The starting design was an antibody Fv set against a helical face and neighboring loops of a Pseudomonadaceae water stress and hypersensitive response domain-containing protein.

Target: MLCHAPIRRISRAVVLLGLLSSLAGCSTWFSGDFQDPRVQLTDVEIIKARLLEQQFMLRFRIDNPNERSLPVRGLIYTVHLNDVELASGESSGWTTVPAHGSDYYEVPIHTNLWRHMKYIVRLLEKPDRPIAYRLEGELKTGMLLGRRVHIATNGEIIPGNFIPE

Starting design: VH: EVKLLESGGGLVKPGGSLKLSCTASGIDLYFVFMSWVRQIPEKRLEWVASIILEIPNNYPDSVAGRFTISRDNVRNILYLQMSSLRSEDTALYYCARLLLGPYWGQGTLVTVSS VL: DIVMTQAAFSNPVTLGTSASISCRSTKSLPESDDDAFYYWYLQKPGQSPQLLIYQVSNRFSGVPNRFSSSGSGTDFTLRISRVEAEDVGVYYCAQMYEGRGTFGGGTKLEIK

In silico complex, binder last:
């Protein structure tokens, strides 16, 4: 077991989502003469971690290769551990990425551990086993003729690697 | 084989404090939904606290603000810190895993009396 | 607050006959058994509670098949098909919901 670690109030669910940012997974769907932006998850921050509500702030870097600025209006998202959906939803937030430029887009996602507690407890019975995570979503871009840019990132976490203290 | 053993019970005056311990073997308490449950002798069972991972849980109104559940991950020990004790807190206190195939300790008796 | 209600005593039963123990909760179970943290315990004198049934109807390892449980909504029943002398004790229903536990008051099984 780990010999020491300070107790961390902020480390709730770090095992589940802290590793989402460690894997570079980038998938975009291209359409016609519009070039889809390059989207990369760069950071995951825990905003709230209570048993019935977890809120994570996702930070994406968005590179706009197009000659027009690109409004980004929201994210439709789904989060899985292995093949079990933990959360899905839609979050809104605006930014405009300059033509041939880059900007960051931050958006919250929400989960409820109690709704999946049986599954979570069973996963944690074997903390040396990897758990595959998958975040999929569609960024809502543009105005009235909006396009949806598919994003995906995935990876693995091993719960036993993240025992505090 | 999972074994849970409570300790730290005893006689204490109203208004006093006591810290209960639950030592565990065969199970890593960090990854388990652990609870303290008390039983007034020959009577009701009452849940008083639970913990999993680093997630704090609410407490029932009967103990909120007076009891705190905690865990030492290195030593694999679950604690219940009790303060402002009252006579109605007199009970046998169990540590237990309640979700998915529960295990119970033998209990440690807390008596709150003048 | 969830309240689970049981009668304090069963009707006395003759060895070898059936017994039923009822429990009513003020909170309905979810429709999926996977999300239903509902339990039956037996406590024999001087012992810790022993798990009989978890997740509404699943028998815990080592529990005889003469124990069964059913329930939906707010009403739950434990059945013992052939009562034996070692079945004497107090039976508790329990529920875990949103991280909080609730126990019934217990039903004492008596043999004639």
């Amino acid at each position: 077991m780990l010999c020491h670690a300070p107790i961390r109030r902020i480390s709730r669910a770090v095992v589940l989502l802290g590793l989402l940012s460690s894997l570079a997974g980038c998938s975009t769907w291209f359409s016609g003469d519009f070039q889809d932006p390059r989207v990369q998850l760069t950071d995951v921050e825990i905003i709230k971690a209570r048993l019935l509500e977890q809120q994570f702030m996702l930070r994406f870097r968005i590179d706009n290769p197009n000659e027009r600025s690109l409004p980004v209006r929201g994210l439709i998202y789904t989060v899985h551990l292995n093949d079990v959906e933990l959360a899905s939803g839609e979050s809104s937030g605006w930014t405009t990425v300059p033509a041939h430029g880059s900007d960051y887009y931050e958006v919250p996602i929400h989960t409820n551990l109690w709704r999946h507690m049986k599954y979570i407890v069973r996963l944690l019975e074997k903390p040396d086993r990897p758990i595959a995570y998958r975040l999929e979503g569609e960024l809502k871009t543009g105005m009235l003729l909006g396009r949806r840019v598919h994003i995906a990132t995935n990876g693995e976490i091993i719960p036993g690697n993240f025992i505090p203290e | 084989e999972v074994k849970l053993l409570e300790s730290g019970g005893g006689l204490v005056k109203p208004g006093g404090s006591l810290k209960l311990s639950c030592t565990a073997s065969g199970i890593d308490l960090y990854f388990v939904f652990m609870s303290w449950v008390r039983q007034i002798p020959e009577k009701r069972l009452e849940w008083v606290a639970s913990i999993i991972l680093e997630i704090p849980n609410n407490y029932p109104d009967s103990v909120a603000g007076r009891f705190t559940i905690s865990r030492d991950n290195v030593r694999n020990i679950l604690y219940l810190q009790m303060s402002s004790l009252r006579s109605e807190d007199t009970a046998l206190y169990y540590c237990a895993r309640l979700l998915l195939g529960p295990y119970w300790g033998q209990g440690t008796l807390v008596t709150v009396s003048s | 607050d969830i309240v689970m209600t049981q009668a304090a005593f069963s009707n006395p039963v003759t060895l070898g006959t059936s017994a039923s123990i009822s429990c009513r909760s003020t909170k309905s179970l979810p429709e999926s058994d996977d999300d239903a943290f509902y339990y039956w315990y037996l406590q024999k004198p001087g012992q810790s509670p022993q798990l009989l049934i978890y997740q509404v109807s699943n028998r815990f390892s080592g529990v005889p098949n003469r124990f069964s449980s059913s329930g939906s909504g707010t009403d739950f029943t434990l059945r013992i098909s052939r009562v034996e002398a070692e079945d004497v004790g107090v039976y508790y229903c329990a529920q875990m919901y949103e991280g909080r536990g609730t126990f019934g008051g217990g039903t004492k099984l008596e043999i004639k």

Structures and outcomes were computed, not measured, with each effect taken from a prediction model's assessment of the interface. Numbering ran sequentially along each chain; residues marked VH or VL belonged to the antibody, and all others to the target.

VH Phe31 lay against Leu124, Pro127, Pro159, Gly160 and Ile163, with VH Tyr30 nearby on the target's C-terminal tail. VH Phe33, VH Leu99, VL Phe37 and VL Glu98 gathered around Trp114. VH Ile55 reached Arg50 and Leu51, and VL Gln55 hydrogen-bonded to Lys118. This design was the first baseline.

The first mutant, VH Y30F+F31S, changed the tyrosine on Ile163 and Pro164 and the phenylalanine on the Leu124 patch. Predicted affinity fell sharply, and no reliable pose emerged. Trading a large nonpolar ring for serine probably cost more than losing a hydroxyl, though the mutations were not separated.

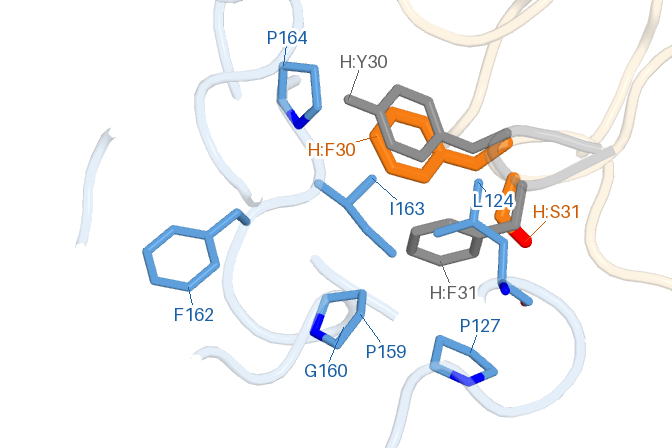
VH Y30F+F31S laid onto the baseline pose near Leu124, Ile163 and Pro164, with old side chains gray, new ones orange and target residues blue. Only one of the repeated predictions is pictured each time, with dashes for its possible hydrogen bonds; the description keeps to bonds found in a majority of the models.

VH F31D + VL E98Y altered the same phenylalanine and a glutamate resting on Leu52 and Trp114. This mutant was expected to be a far weaker binder, and it could not be placed with confidence. A carboxylate would be costly to bury against leucine and proline, although the bulky new tyrosine may also have interfered.

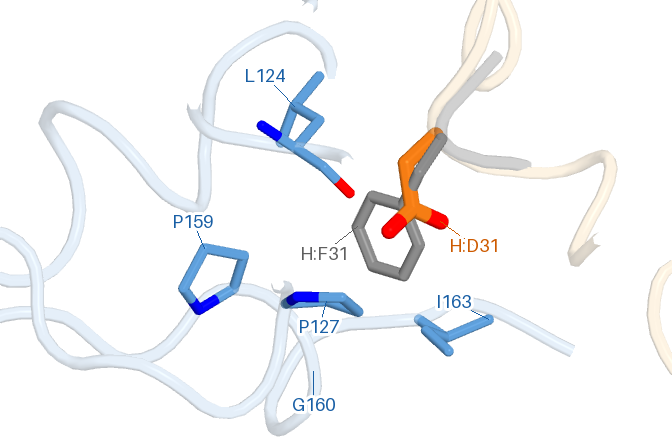
VH F31D overlaid on the baseline pose among Leu124, Pro127, Pro159 and Ile163.

In CDR-H3, VH R97V+L99V replaced an arginine with no consistent target contact and a leucine touching Trp114 and Met117. Predicted affinity fell steeply, leaving the pose uncertain. Valine may have been too short to reach Trp114, or the arginine may have supported the loop's shape.

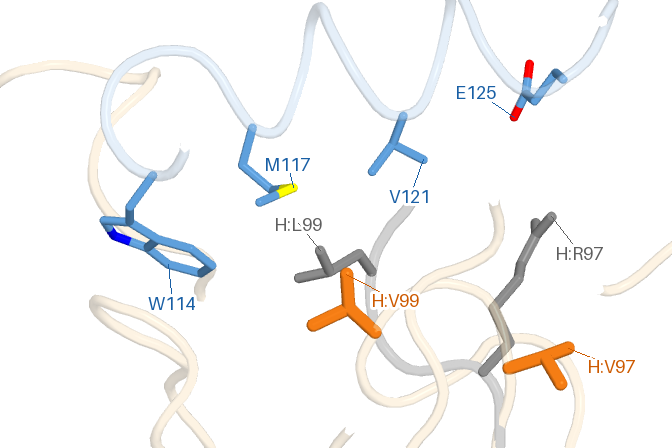
VH R97V+L99V laid onto the baseline pose, with Trp114, Met117 and Val121.

VH R97H + VL D34T changed that arginine again, along with an aspartate that grazed Lys118. The result was expected to be a much weaker binder and had no dependable pose. Such sparse original contacts did not explain the loss; altered loop shape or charge was a possible cause.

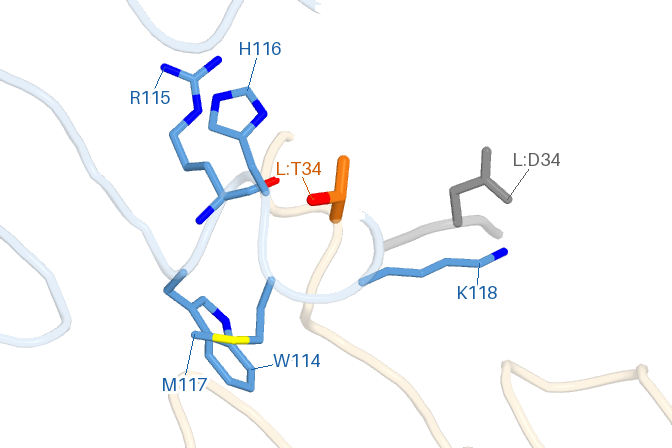
VL D34T superimposed on the baseline pose beside the target stretch from Trp114 to Lys118.

VH D28N+E54F replaced an aspartate at the edge of Ile163 and a glutamate lying on Pro164. Predicted affinity rose, and this mutant became the baseline. VH Phe54 settled against Ile46, Ala49 and Phe56, and VH Phe33 gained Met117, while VH Asn28 remained peripheral. The ring's access to a new hydrophobic patch was the likeliest explanation, though neither mutation was tried alone.

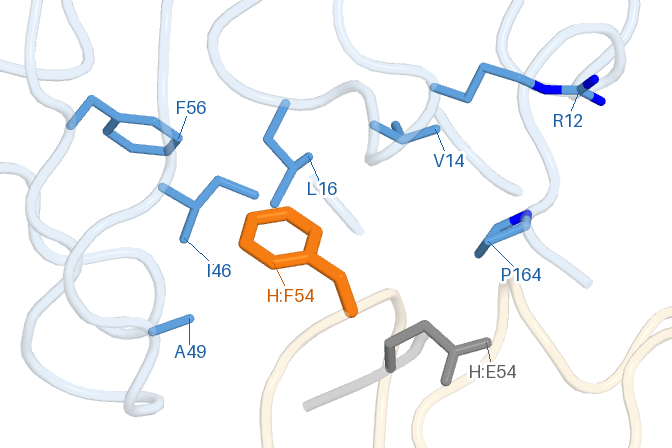
VH E54F with Ile46, Ala49, Phe56 and Pro164.

VH L99F + VL D34E enlarged the leucine on Trp114 and Met117 and lengthened the aspartate, which in the new baseline formed a salt bridge with Lys118. Predicted affinity fell. VH Phe99 added Lys118 and Val121, but VL Glu34 made a backbone hydrogen bond with Lys118 in place of the bridge. VH Phe33 lost Met117, and VH Leu100 exchanged Arg122 for Lys118. The extra packing apparently failed to repay these disruptions.

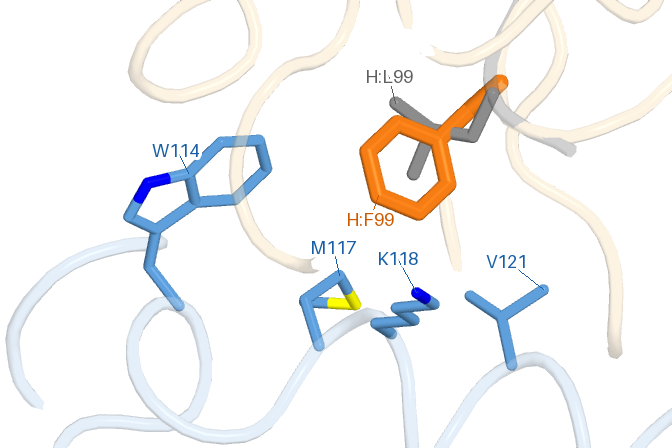
VH L99F with Trp114, Met117, Lys118 and Val121.

VH I52L+L100W changed an isoleucine on Met117 and a leucine on Val121 and Arg122. The mutant was expected to be a weaker binder. VH Leu52 kept Met117, while VH Trp100 covered Met117, Lys118 and Val121. Meanwhile VH Phe33 lost Met117 and VL Phe37 lost Lys118, suggesting that the indole competed with its neighbors for the same surface.

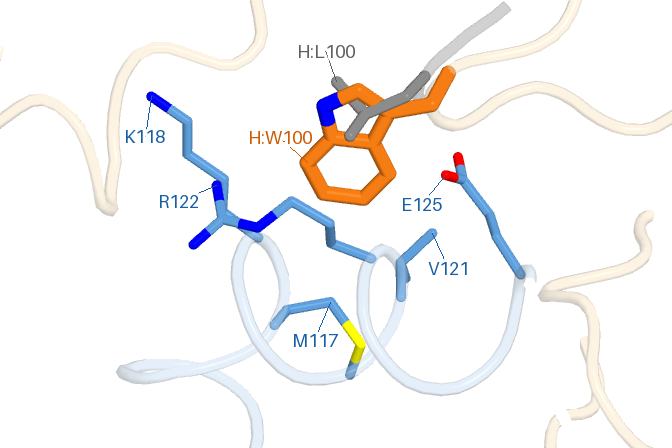
VH L100W with Met117, Lys118, Val121 and Arg122.

VH Y30K + VL E98S replaced the tyrosine on Ile163 and Pro164 and the glutamate on Leu52 and Trp114. Predicted affinity fell a long way, and no trustworthy pose was found. Lysine probably substituted poorly for a flat ring against proline, and serine may have been too short to preserve the glutamate's packing.

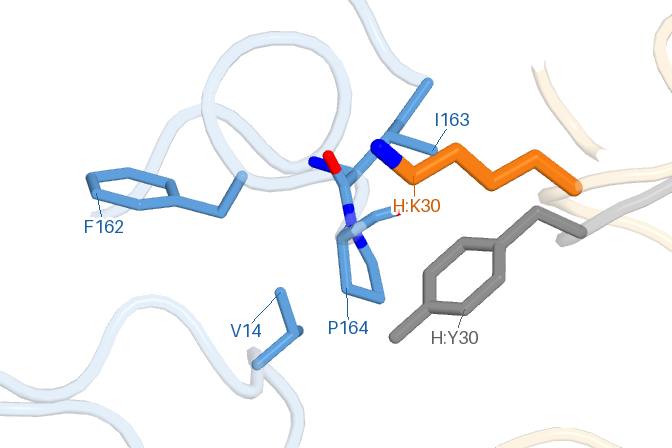
VH Y30K laid onto the baseline pose near Phe162, Ile163 and Pro164.

VH F31I+F54W changed the rings on the Leu124 patch and on Ile46, Ala49 and Phe56. A far weaker binder was predicted. VH Ile31 retained only Leu124 and Ile163, and VH Trp54 left its patch for Arg12. Framework residue VH Asn73 also lost its hydrogen bond to the Pro164 backbone. Both replacements were hydrophobic, so shape seemed to matter as well.

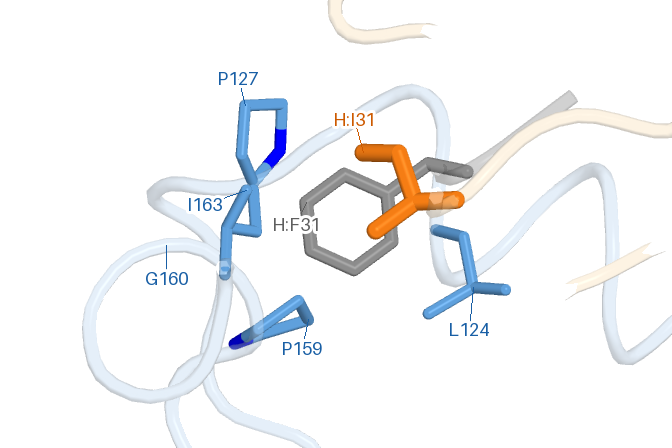
VH F31I among Leu124, Pro127, Pro159, Gly160 and Ile163.

VH F31I+F33V combined the same isoleucine mutation with a change to the ring touching Leu51, Trp114 and Met117. Predicted affinity again fell sharply, this time without a convincing pose. Smaller, beta-branched side chains probably could not cover the surfaces that the rings had spanned.

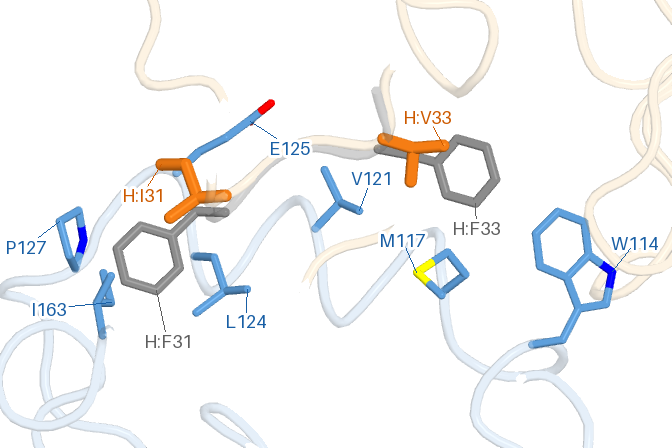
VH F31I+F33V overlaid on the baseline pose, with Trp114, Met117, Leu124 and Ile163.

VH L53V+L99F shortened the leucine on Leu124 and enlarged the one on Trp114 and Met117. This was expected to be a much weaker binder, and its placement was uncertain. The earlier mutant containing VH L99F had kept a pose, hinting that VH L53V added damage, although the backgrounds also differed at VL position 34.

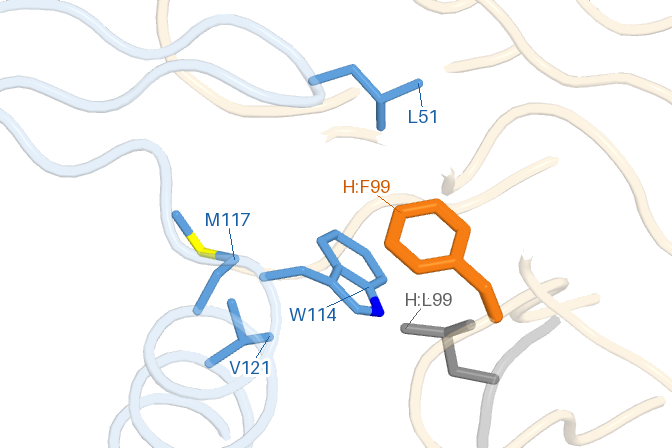
VH L99F with Leu51, Trp114, Met117 and Val121.

VH L53G+F54E removed the side chain on Leu124 and restored glutamate in place of the ring on Ile46, Ala49 and Phe56. Predicted affinity fell heavily, and no reliable pose remained. The starting design had accommodated that glutamate, so lost packing or added flexibility from glycine likely compounded the loss of the ring.

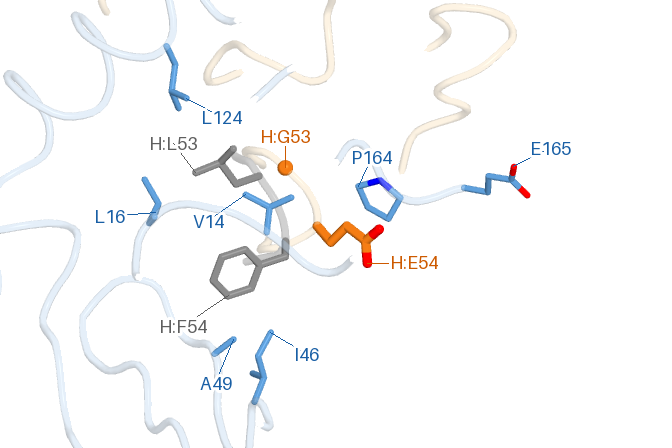
VH L53G+F54E superimposed on the baseline pose, with Ile46, Ala49, Leu124 and Pro164.

VH F31V+F33M replaced the phenylalanine on the Leu124 patch and the one on Leu51, Trp114 and Met117. The mutant was expected to be a far weaker binder. Its contacts could not be assigned with confidence, but the outcome again suggested that nonpolar character alone could not replace this pair of rings.

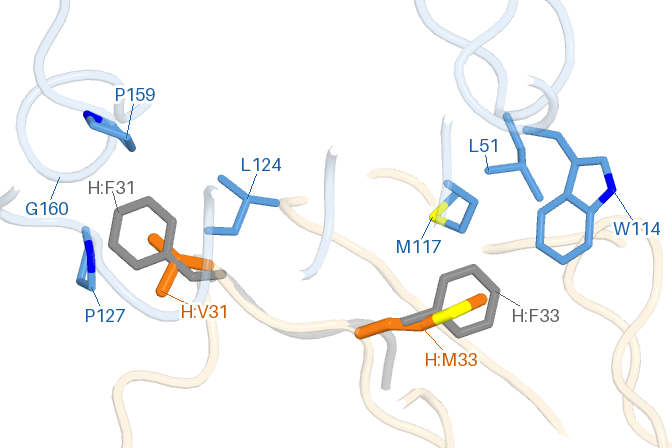
VH F31V+F33M with Leu51, Trp114, Met117, Leu124 and Pro127.

VH I52L + VL G99S altered the isoleucine on Met117 and a glycine that brushed Leu51 and Trp114. Predicted affinity fell steeply. VH Leu52 still touched Met117, and VL Ser99 met Leu52 and Trp114, but VH Leu99 lost Trp114 and VH Phe33 lost Met117. The serine may have crowded this cluster. Both mutants containing VH I52L lost the same VH Phe33 contact, so the changed branching was also suspect.

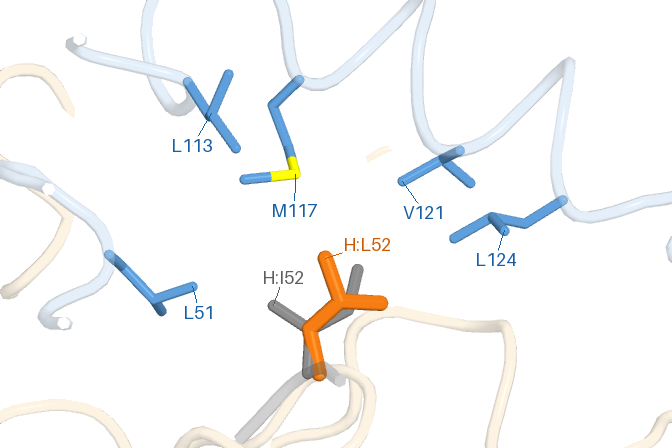
VH I52L with Leu51, Leu113, Met117 and Val121.

VH P56E + VL D35S changed a proline skimming Ala49 and Arg50 and an aspartate in marginal contact with Arg115. Predicted affinity rose, and both mutations were kept. VH Glu56 lay against Arg50, formed a backbone-to-backbone hydrogen bond with Ala49 and bonded to the Leu51 backbone. VL Ser35 hydrogen-bonded to the Trp114 backbone. Elsewhere, VH Asn58 gained Leu51, VH Val74 gained Glu165 and VL Glu31 gained Lys118, while VH Phe33 and VH Ile52 lost Met117 and VH Ile55 lost Arg50. Replacing proline supplied a backbone NH, which plausibly allowed pairing with the target strand, and the small serine may have let CDR-L1 approach more closely. Either mutation could have driven the gain.

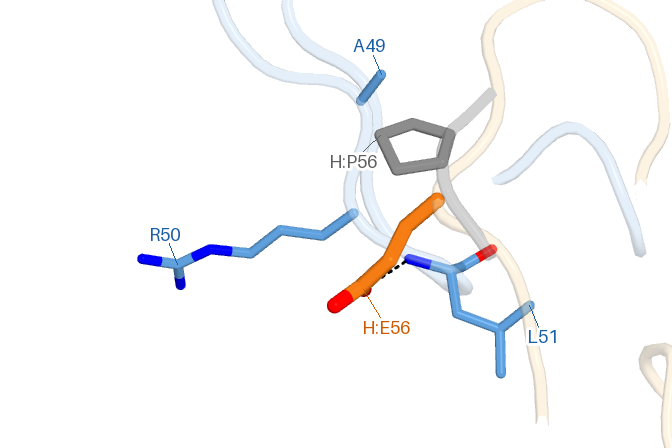
VH P56E with Ala49, Arg50 and Leu51.

That mutant was the best overall, carrying VH D28N+E54F+P56E and VL D35S. It was expected to be a far stronger binder than the starting design, with moderate confidence in the modelled interface.

Final design: VH: EVKLLESGGGLVKPGGSLKLSCTASGINLYFVFMSWVRQIPEKRLEWVASIILFIENNYPDSVAGRFTISRDNVRNILYLQMSSLRSEDTALYYCARLLLGPYWGQGTLVTVSS VL: DIVMTQAAFSNPVTLGTSASISCRSTKSLPESDDSAFYYWYLQKPGQSPQLLIYQVSNRFSGVPNRFSSSGSGTDFTLRISRVEAEDVGVYYCAQMYEGRGTFGGGTKLEIK

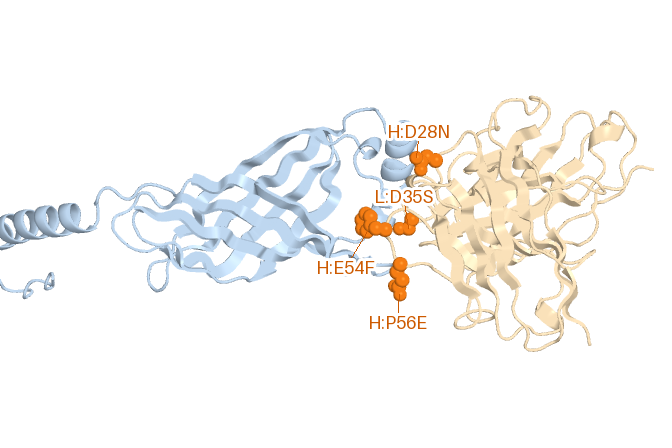
The final complex, with the target pale blue, the antibody pale orange and side chains that differ from the start as orange spheres.

Overall, the predictions favored closely fitted hydrophobic contacts bordered by hydrogen bonds. Phenylalanine suited VH 31 on the Leu124 patch, VH 33 on Trp114, and VH 54 on Ile46, Ala49 and Phe56. Tyrosine at VH 30 covered the target's tail, while leucines at VH 53, 99 and 100 fitted the helical face. At the edges, the favored design had glutamate at VH 56 and serine at VL 35 bonding to target backbone, with aspartate at VL 34 engaging Lys118.

The predictions disfavored smaller or charged replacements for the interface rings, extra bulk around Trp114 and Met117, and changes to VH Ile52, VH Arg97, VL Glu98 or VL Gly99. Because mutations always came in pairs, each of these preferences remained an inference.